Designing a nanobody against NifZ

The target is the bacterial nitrogen fixation protein NifZ: MKISRDSDVIEIDKEPVFDYGQKVRSSKNIRNDGTYRGKEIGEILVKKGDIGYVTSIGTFLQQFYIYGVDFYEQGNVVGMKAKELEPIEEESHA

The starting nanobody, numbered sequentially along its chain, is: EVQLQASGGGLVQAGGSLRLSCAASGRTSNIDDIAWFRQAPGKEREFVTAIEWSDGKTSYTDSVKGRFTISRDNAKNTVYLEMNSLKPEDTAVYYCATHNRIPGVTGIRAEFYQYWGQGTQVTVSS

This is the structural model for those sequences.
């Protein structure tokens, strides 16, 4: 029996594609569907193009990674899938 | 692993009241919140209300504000949903759900809820 569409793709057999502290850009608009405490339902949490840093890495069961990303412009730390993020080349700083 | 048991649904007249319960068991020390979702026939599952496990902060969808109250009993690992002034449009299967805490993260959308109770039917007749 199949489970959800996202669970058809097992990601956690591999290393996370983003590391702690990595600078990333959101590829999606995310609105509060009610599950983000302290914000109004429907309020923008993340705009496409918003920049953030990976602050935590969790898992959804044994299927895929959930990246906690601090989108400092909005002041929100939001859980994101890898496919909702794009890397920004800032791994080496002077 | 966390198991959730939702109960308390039933048939009620418009204007009536019901109290739903969601009892949590298993490794509940690591969960972030307990939320209620509902799904009416032919519609997408929608958020109704949630209560933070650690500090008790609550949130509500607009259509239930002032009519529904979520609360928790920490000693029983149980969350209650008191539904008052019920309307026919509140008719749905109600689900409670939770997810494991990810440090620092408070905005993880419904699709990231990992543990779901069985639904309990609420039917509000006009």
């Amino acid at each position: 029996m199949k489970i959800s569409r996202d669970s058809d793709v097992i990601e956690i057999d591999k290393e996370p594609v983003f590391d702690y502290g990595q600078k990333v850009r959101s590829s999606k608009n995310i609105r509060n569907d009610g599950t983000y405490r302290g914000k109004e339902i429907g309020e923008i949490l993340v705009k496409k193009g918003d920049i953030g840093y990976v602050t935590s890495i969790g898992t959804f069961l044994q299927q895929f990674y959930i990246y906690g990303v601090d989108f400092y412009e909005q002041g929100n730390v939001v859980g994101m899938k890898a496919k909702e993020l794009e890397p920004i080349e800032e791994e080496s700083h002077a | 692993e966390v198991q959730l048991q939702a109960s308390g649904g039933g048939l009620v007249q418009a204007g009536g009241s019901l109290r739903l319960s969601c009892a949590a068991s298993g490794r509940t020390s690591n969960i972030d919140d307990i939320a209620w979702f509902r799904q009416a026939p032919g519609k997408e599952r929608e958020f109704v209300t949630a209560i933070e496990w650690s500090d008790g902060k609550t949130s509500y969808t607009d259509s239930v504000k002032g009519r529904f109250t979520i609360s928790r009993d920490n000693a029983k690992n149980t969350v209650y949903l008191e539904m008052n002034s019920l309307k026919p449009e509140d008719t749905a299967v109600y689900y409670c759900a939770t997810h494991n805490r990810i440090p620092g993260v408070t905005g993880i959308r419904a699709e990231f809820y990992q543990y779901w109770g069985q639904g309990t039917q609420v039917t509000v007749s006009s």

All structures and binding effects here are computed rather than measured, and may be mistaken.

The first candidate makes two changes in the binder's CDR3 loop, R109->Y and Y113->E. R109 lies against target I30, hydrogen bonds to the backbone of G79 and forms a salt bridge with E84, while Y113 rests on target T35. With both changes in place, predicted binding is far weaker than for the starting design, which remains the baseline. No reliable bound pose emerges, and the loss cannot be assigned to either change alone.

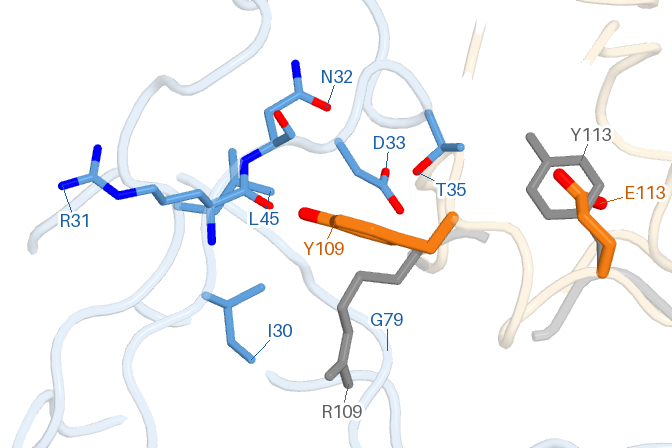
R109->Y and Y113->E laid onto the earlier pose near target I30, T35 and G79, with old side chains gray, new ones orange and target residues blue. In every panel, a dashed line is a polar contact in that particular model; a bond that most other predictions lack is treated as absent in the text.

Next is I102->L in CDR3, where the isoleucine contacts target G58 and I66. Predicted affinity stands about level with the baseline, which is kept. Leucine holds on to I66 and trades G58 for target S56 and I57, so this patch seems to accept either aliphatic shape.

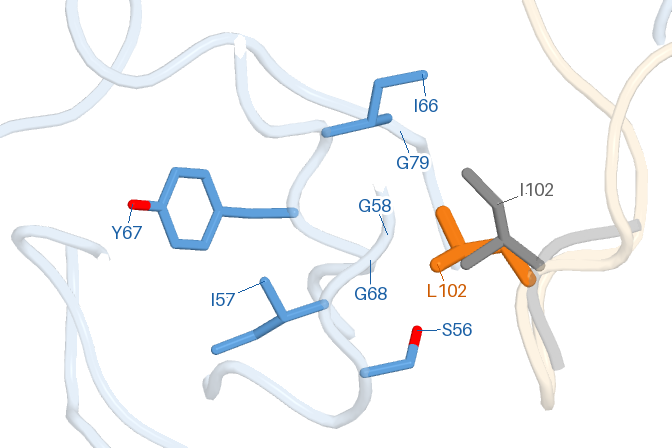
I102->L beside target S56, I57, G58 and I66.

I102->E puts a charge in that same position against target G58 and I66. Carrying it, the binder is predicted to bind worse than the baseline. Glutamate loses I66 and only grazes target G58 and T59. Binder G107 gains a backbone hydrogen bond with target V77, but a carboxylate is probably a poor substitute for a nonpolar contact.

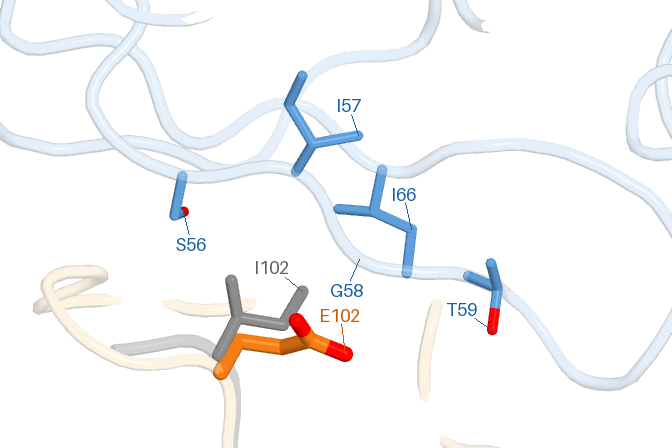
I102->E near target G58, T59 and I66.

A110->M changes a CDR3 residue whose backbone hydrogen bonds to target D33. Against the target, it makes for a better binder in the prediction and becomes the baseline. Methionine keeps that bond and shows no new contact of its own. Elsewhere, binder D32 gains a salt bridge with target R37, binder F47 loses target T35, and binder R109 nears the like-charged target K28. The benefit may be indirect, as the local contacts do not explain it.

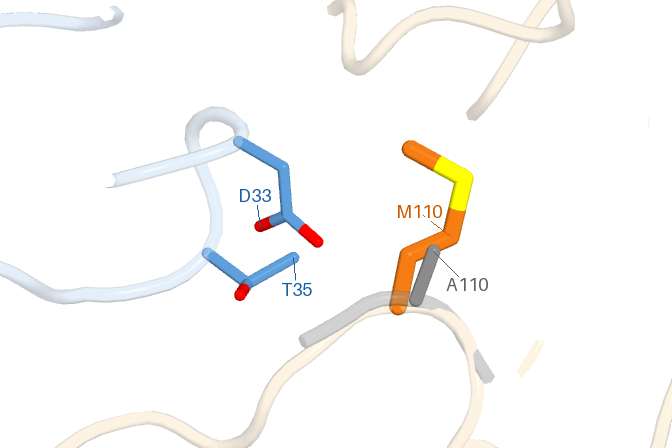
A110->M beside target D33 and T35.

T106->P replaces a CDR3 threonine that only brushes target R37 and V77. With proline in place, modelled binding is stronger than for the baseline, and the change is carried forward. P106 sits against target Y36, and its backbone hydrogen bonds with R37. Binder F47 also regains target T35. Proline restricts the backbone and may hold the loop in a shape suited to these bonds.

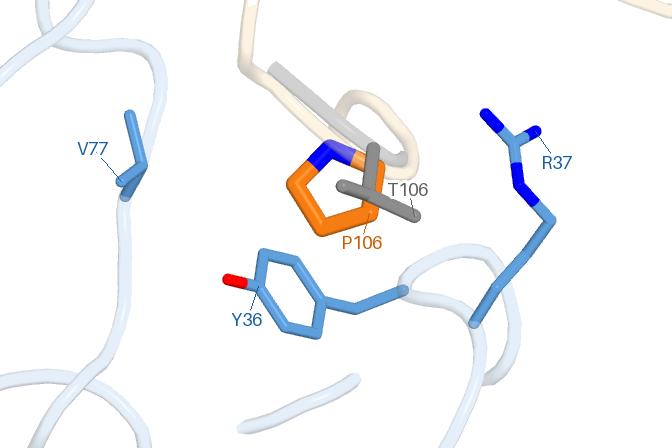
T106->P with target Y36, R37 and V77.

The next candidate pairs N100->E with Q114->E, both in CDR3. N100 has no lasting target contact, while Q114 lies against target F60 and L61 and hydrogen bonds to the backbone of T59. Computed affinity is about level with the baseline, so neither change is kept. E100 stays clear of the target. E114 keeps F60 and L61 and bonds to the L61 backbone instead, apparently an even exchange.

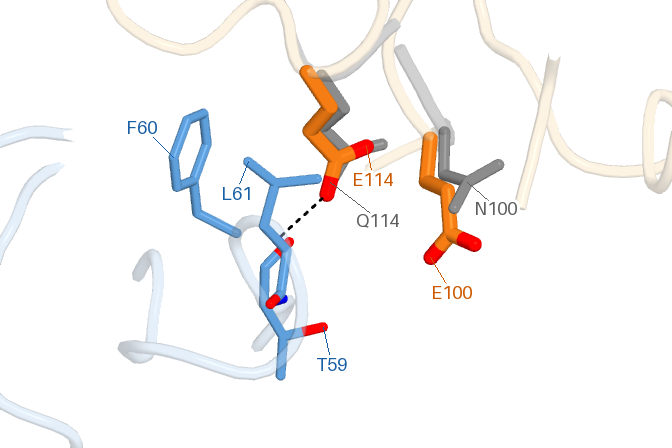
Q114->E and N100->E, with target T59, F60 and L61.

I102->T and I108->R come together. I102 contacts target G58 and I66, and I108, also in CDR3, touches I66 and bonds through its backbone to target T35. Carrying both, the binder is expected to bind far worse than the baseline. Neither new residue reaches I66, although the T35 bond survives. Binder P106 loses target Y36 and its backbone pairing with R37, and binder D33 loses a salt bridge with R37. Weaker nonpolar contact and a displaced loop may both contribute, but the two changes cannot be separated.

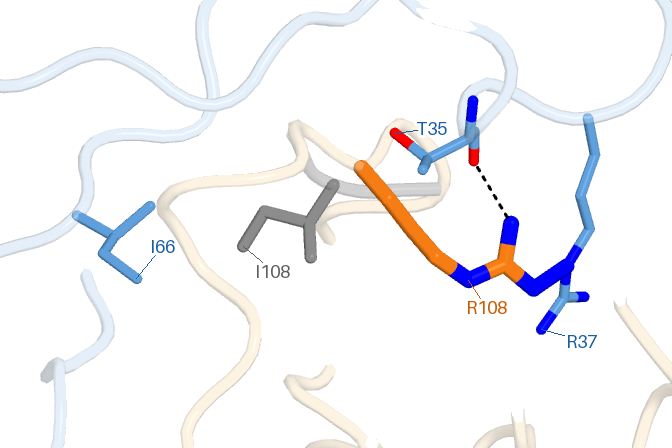
I108->R near target T35, R37 and I66.

F112->Y adds a hydroxyl to a CDR3 ring that nestles against target F64, I66 and K81. This makes for a far worse binder in the prediction. Tyrosine gains a hydrogen bond to target E84 but loses F64. Binder E111 loses its salt bridge with target K81, and binder P106 its backbone pairing with R37. Accommodating the hydroxyl probably shifts the ring and its neighbours, so the new bond comes at a high price.

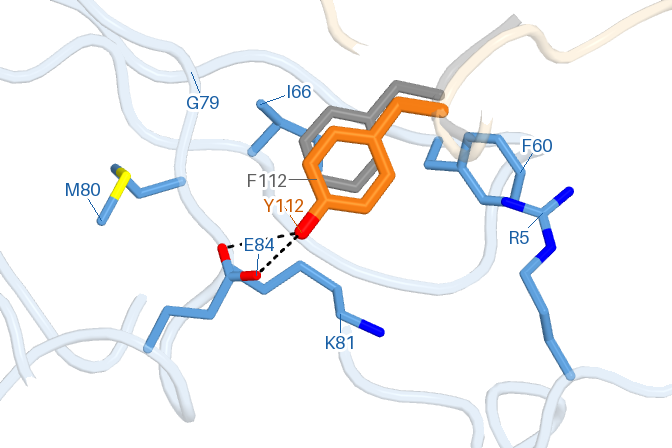
F112->Y among target F60, I66, K81 and E84.

E111->W replaces the CDR3 glutamate that pairs with target K81 while sitting near the like-charged E84. With tryptophan in place, predicted binding is far weaker than for the baseline. The ring spreads over target I3, R5, F60, F64 and K81, and the residue hydrogen bonds with S4 and R5. However, the salt bridge is gone, binder F112 loses target F64, and binder P106 loses its pairing with R37. The added surface seems not to make up for the contacts it displaces.

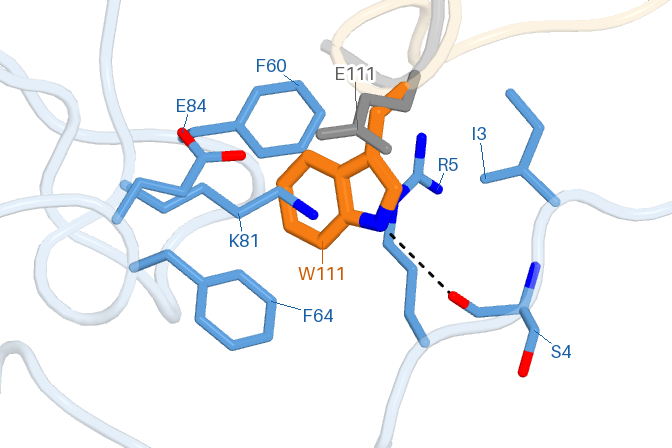
E111->W among target I3, S4, R5, F60, F64 and K81.

N100->E and R101->K alter neighbouring CDR3 residues, neither in steady contact with the target. Expected affinity stands about level with the baseline, which is retained. The new side chains also stay off the target, which probably explains the lack of effect.

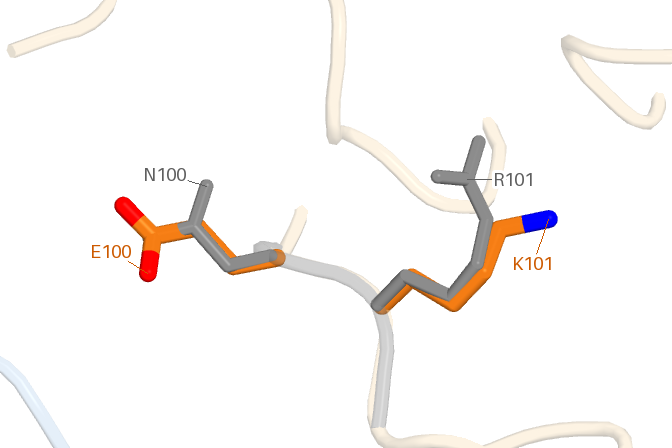
N100->E and R101->K, with no target residue close enough to be drawn.

P106->F changes the proline that meets target Y36 and bonds through its backbone to R37. Carrying phenylalanine, the binder is modelled to bind worse than the baseline. F106 only skims target Y36, R37 and V77, and the hydrogen bonds disappear. As threonine also fits loosely here, backbone shape probably matters more than side chain size.

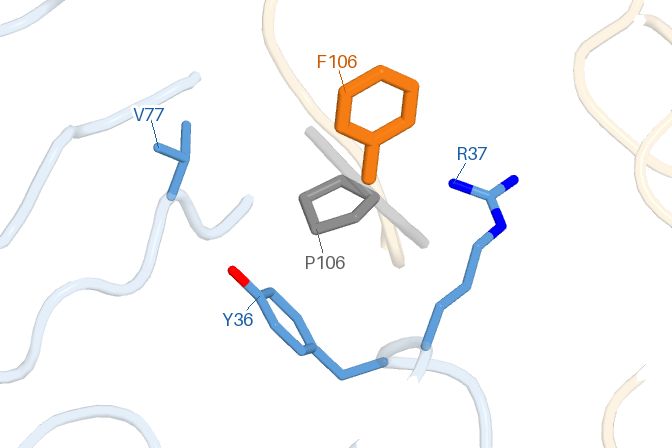
P106->F near target Y36, R37 and V77.

I108->Y replaces the isoleucine that touches target I66 and bonds through its backbone to T35. It makes for a worse predicted binder than the baseline. Y108 keeps the T35 bond but loses I66. Binder S59 gains a hydrogen bond to target R37, while binder D32 and P106 lose their bonds to it. A bulky side chain here may push the loop out of position.

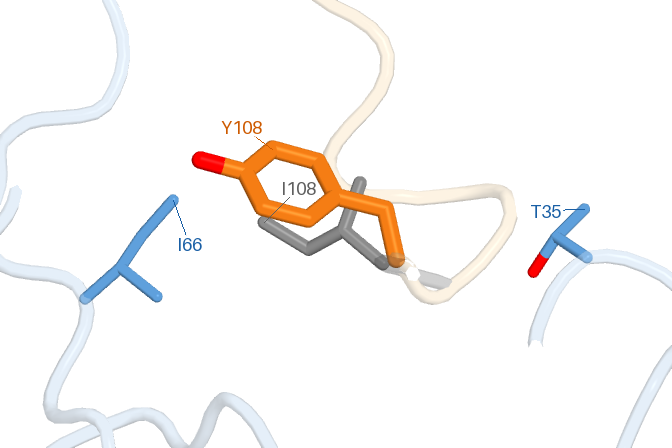
I108->Y beside target T35 and I66.

The next candidate combines I108->T with Q114->E. I108 contacts target T35 and I66, and Q114 contacts target F60, L61 and the T59 backbone. With both in place, computed binding is stronger than for the baseline, and both are carried forward. T108 gives up I66 but adds a backbone-to-backbone bond with T35, and E114 again bonds to the L61 backbone. Binder M110 also bonds to target T35, and binder V105 settles against target V77 and V78, though binder P106 loses part of its bonding to R37. Since Q114->E was neutral alongside N100->E, the smaller residue at 108 is a plausible cause, but it is never tested alone.

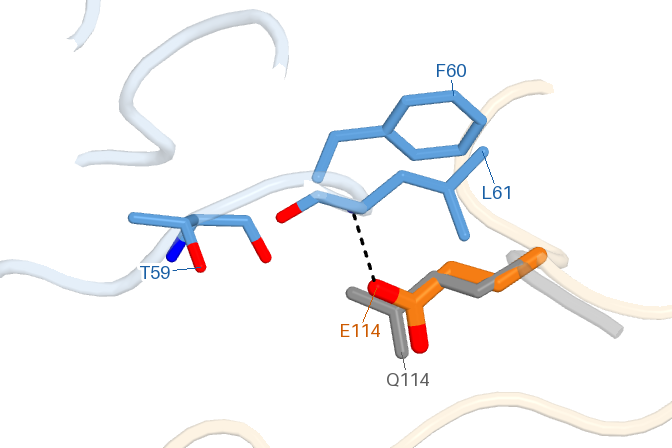
Q114->E beside target T59, F60 and L61.

E114->R reverses the charge on the residue that lies against target F60 and L61 and bonds to the L61 backbone. Predicted affinity falls far below the baseline. Arginine keeps the nonpolar contacts but loses the hydrogen bond. Glutamine and glutamate can both accept a bond from a backbone NH and arginine cannot, which may account for the difference.

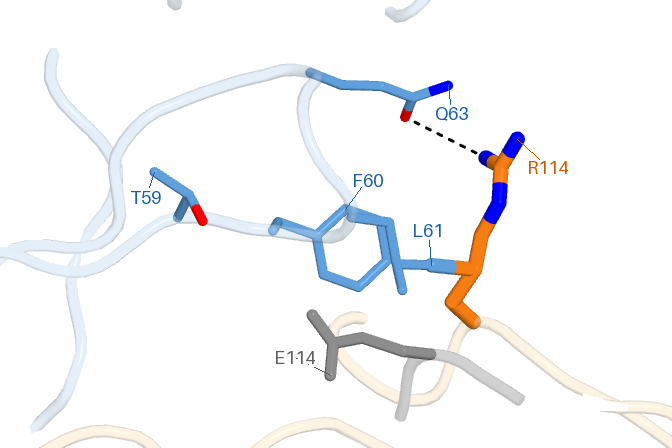
E114->R near target T59, F60, L61 and Q63.

Y113->S shrinks the CDR3 residue that rests on target T35. Carrying serine, the binder is predicted to bind far worse than the baseline. S113 leaves T35 and makes only glancing contact with target F60. Binder F47, in the framework, also loses T35, and binder Y115 loses target L61. The ring therefore seems to support the surrounding interface as well as make its own contact.

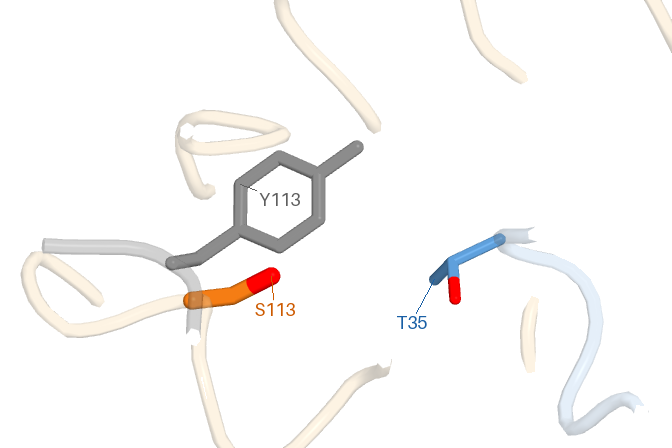
Y113->S near target T35.

F112->H is paired with E114->L. In the baseline, F112 is surrounded by target F60, F64, I66, G79 and K81, and E114 contacts target F60 and L61, bonding to the latter's backbone. The pair makes for a far worse binder in the model, with no dependable pose. Histidine is more polar than phenylalanine and a leucine side chain cannot hydrogen bond, so either change could be responsible.

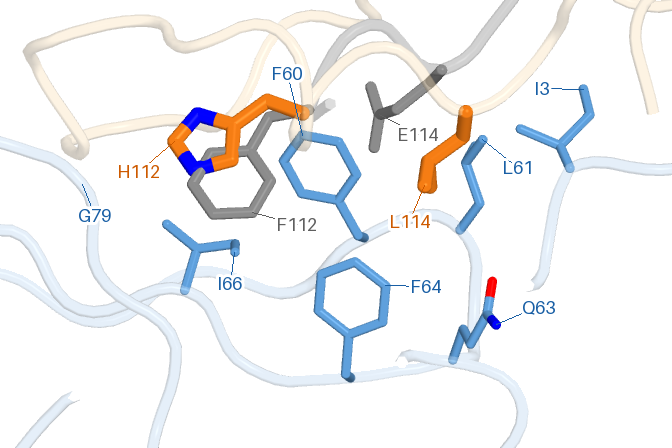
F112->H and E114->L with target F60, L61, F64, I66 and G79.

R109->K keeps the positive charge of the arginine that contacts target I30, the G79 backbone and E84. With lysine in place, expected binding is far weaker than for the baseline. The E84 salt bridge survives, but I30 and G79 are lost, and binder M110 loosens its hold on target D33 and T35. Charge alone appears insufficient, probably because only arginine's broad guanidinium group can serve these partners together.

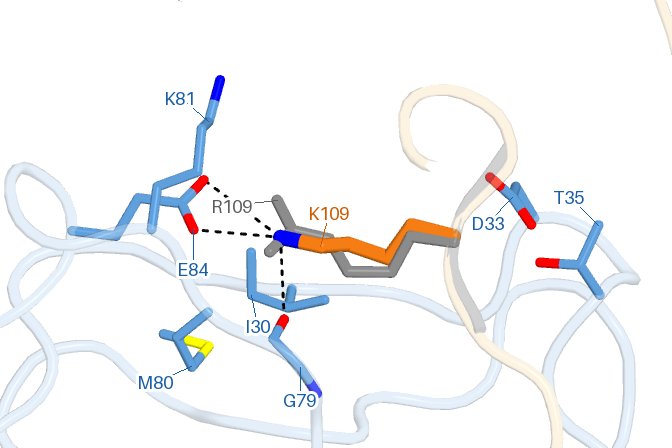
R109->K among target I30, G79 and E84.

The best design carries T106->P, I108->T, A110->M and Q114->E, and is predicted to bind far better than the start: EVQLQASGGGLVQAGGSLRLSCAASGRTSNIDDIAWFRQAPGKEREFVTAIEWSDGKTSYTDSVKGRFTISRDNAKNTVYLEMNSLKPEDTAVYYCATHNRIPGVPGTRMEFYEYWGQGTQVTVSS

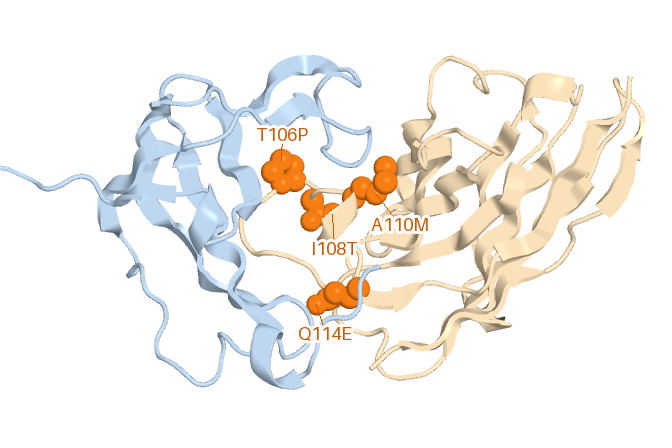
The final complex, with the target pale blue, the binder pale orange and side chains that differ from the start as orange spheres.

The predictions favor an interface carried mainly by CDR3. They call for arginine at binder position 109 to reach target I30, G79 and E84, glutamate at 111 to pair with target K81, and phenylalanine at 112 against target F60, F64 and I66. They also favor tyrosine at 113 over target T35, an aliphatic residue at 102 beside target I66, and a hydrogen bond acceptor such as glutamate or glutamine at 114, near the target's T59 to L61 backbone.

Along target D33 to R37, the predictions favor backbone hydrogen bonding, with proline at binder position 106, a compact residue at 108 and methionine at 110. Binder D32, D33 and E52 supply negative charge around target R37, while binder positions 100 and 101 appear tolerant. The changes to avoid are bulky rings at 106, 108 and 111, negative charge at 102, positive charge at 114 and serine at 113. Even the conservative swaps to lysine at 109 and tyrosine at 112 are predicted to cost a great deal.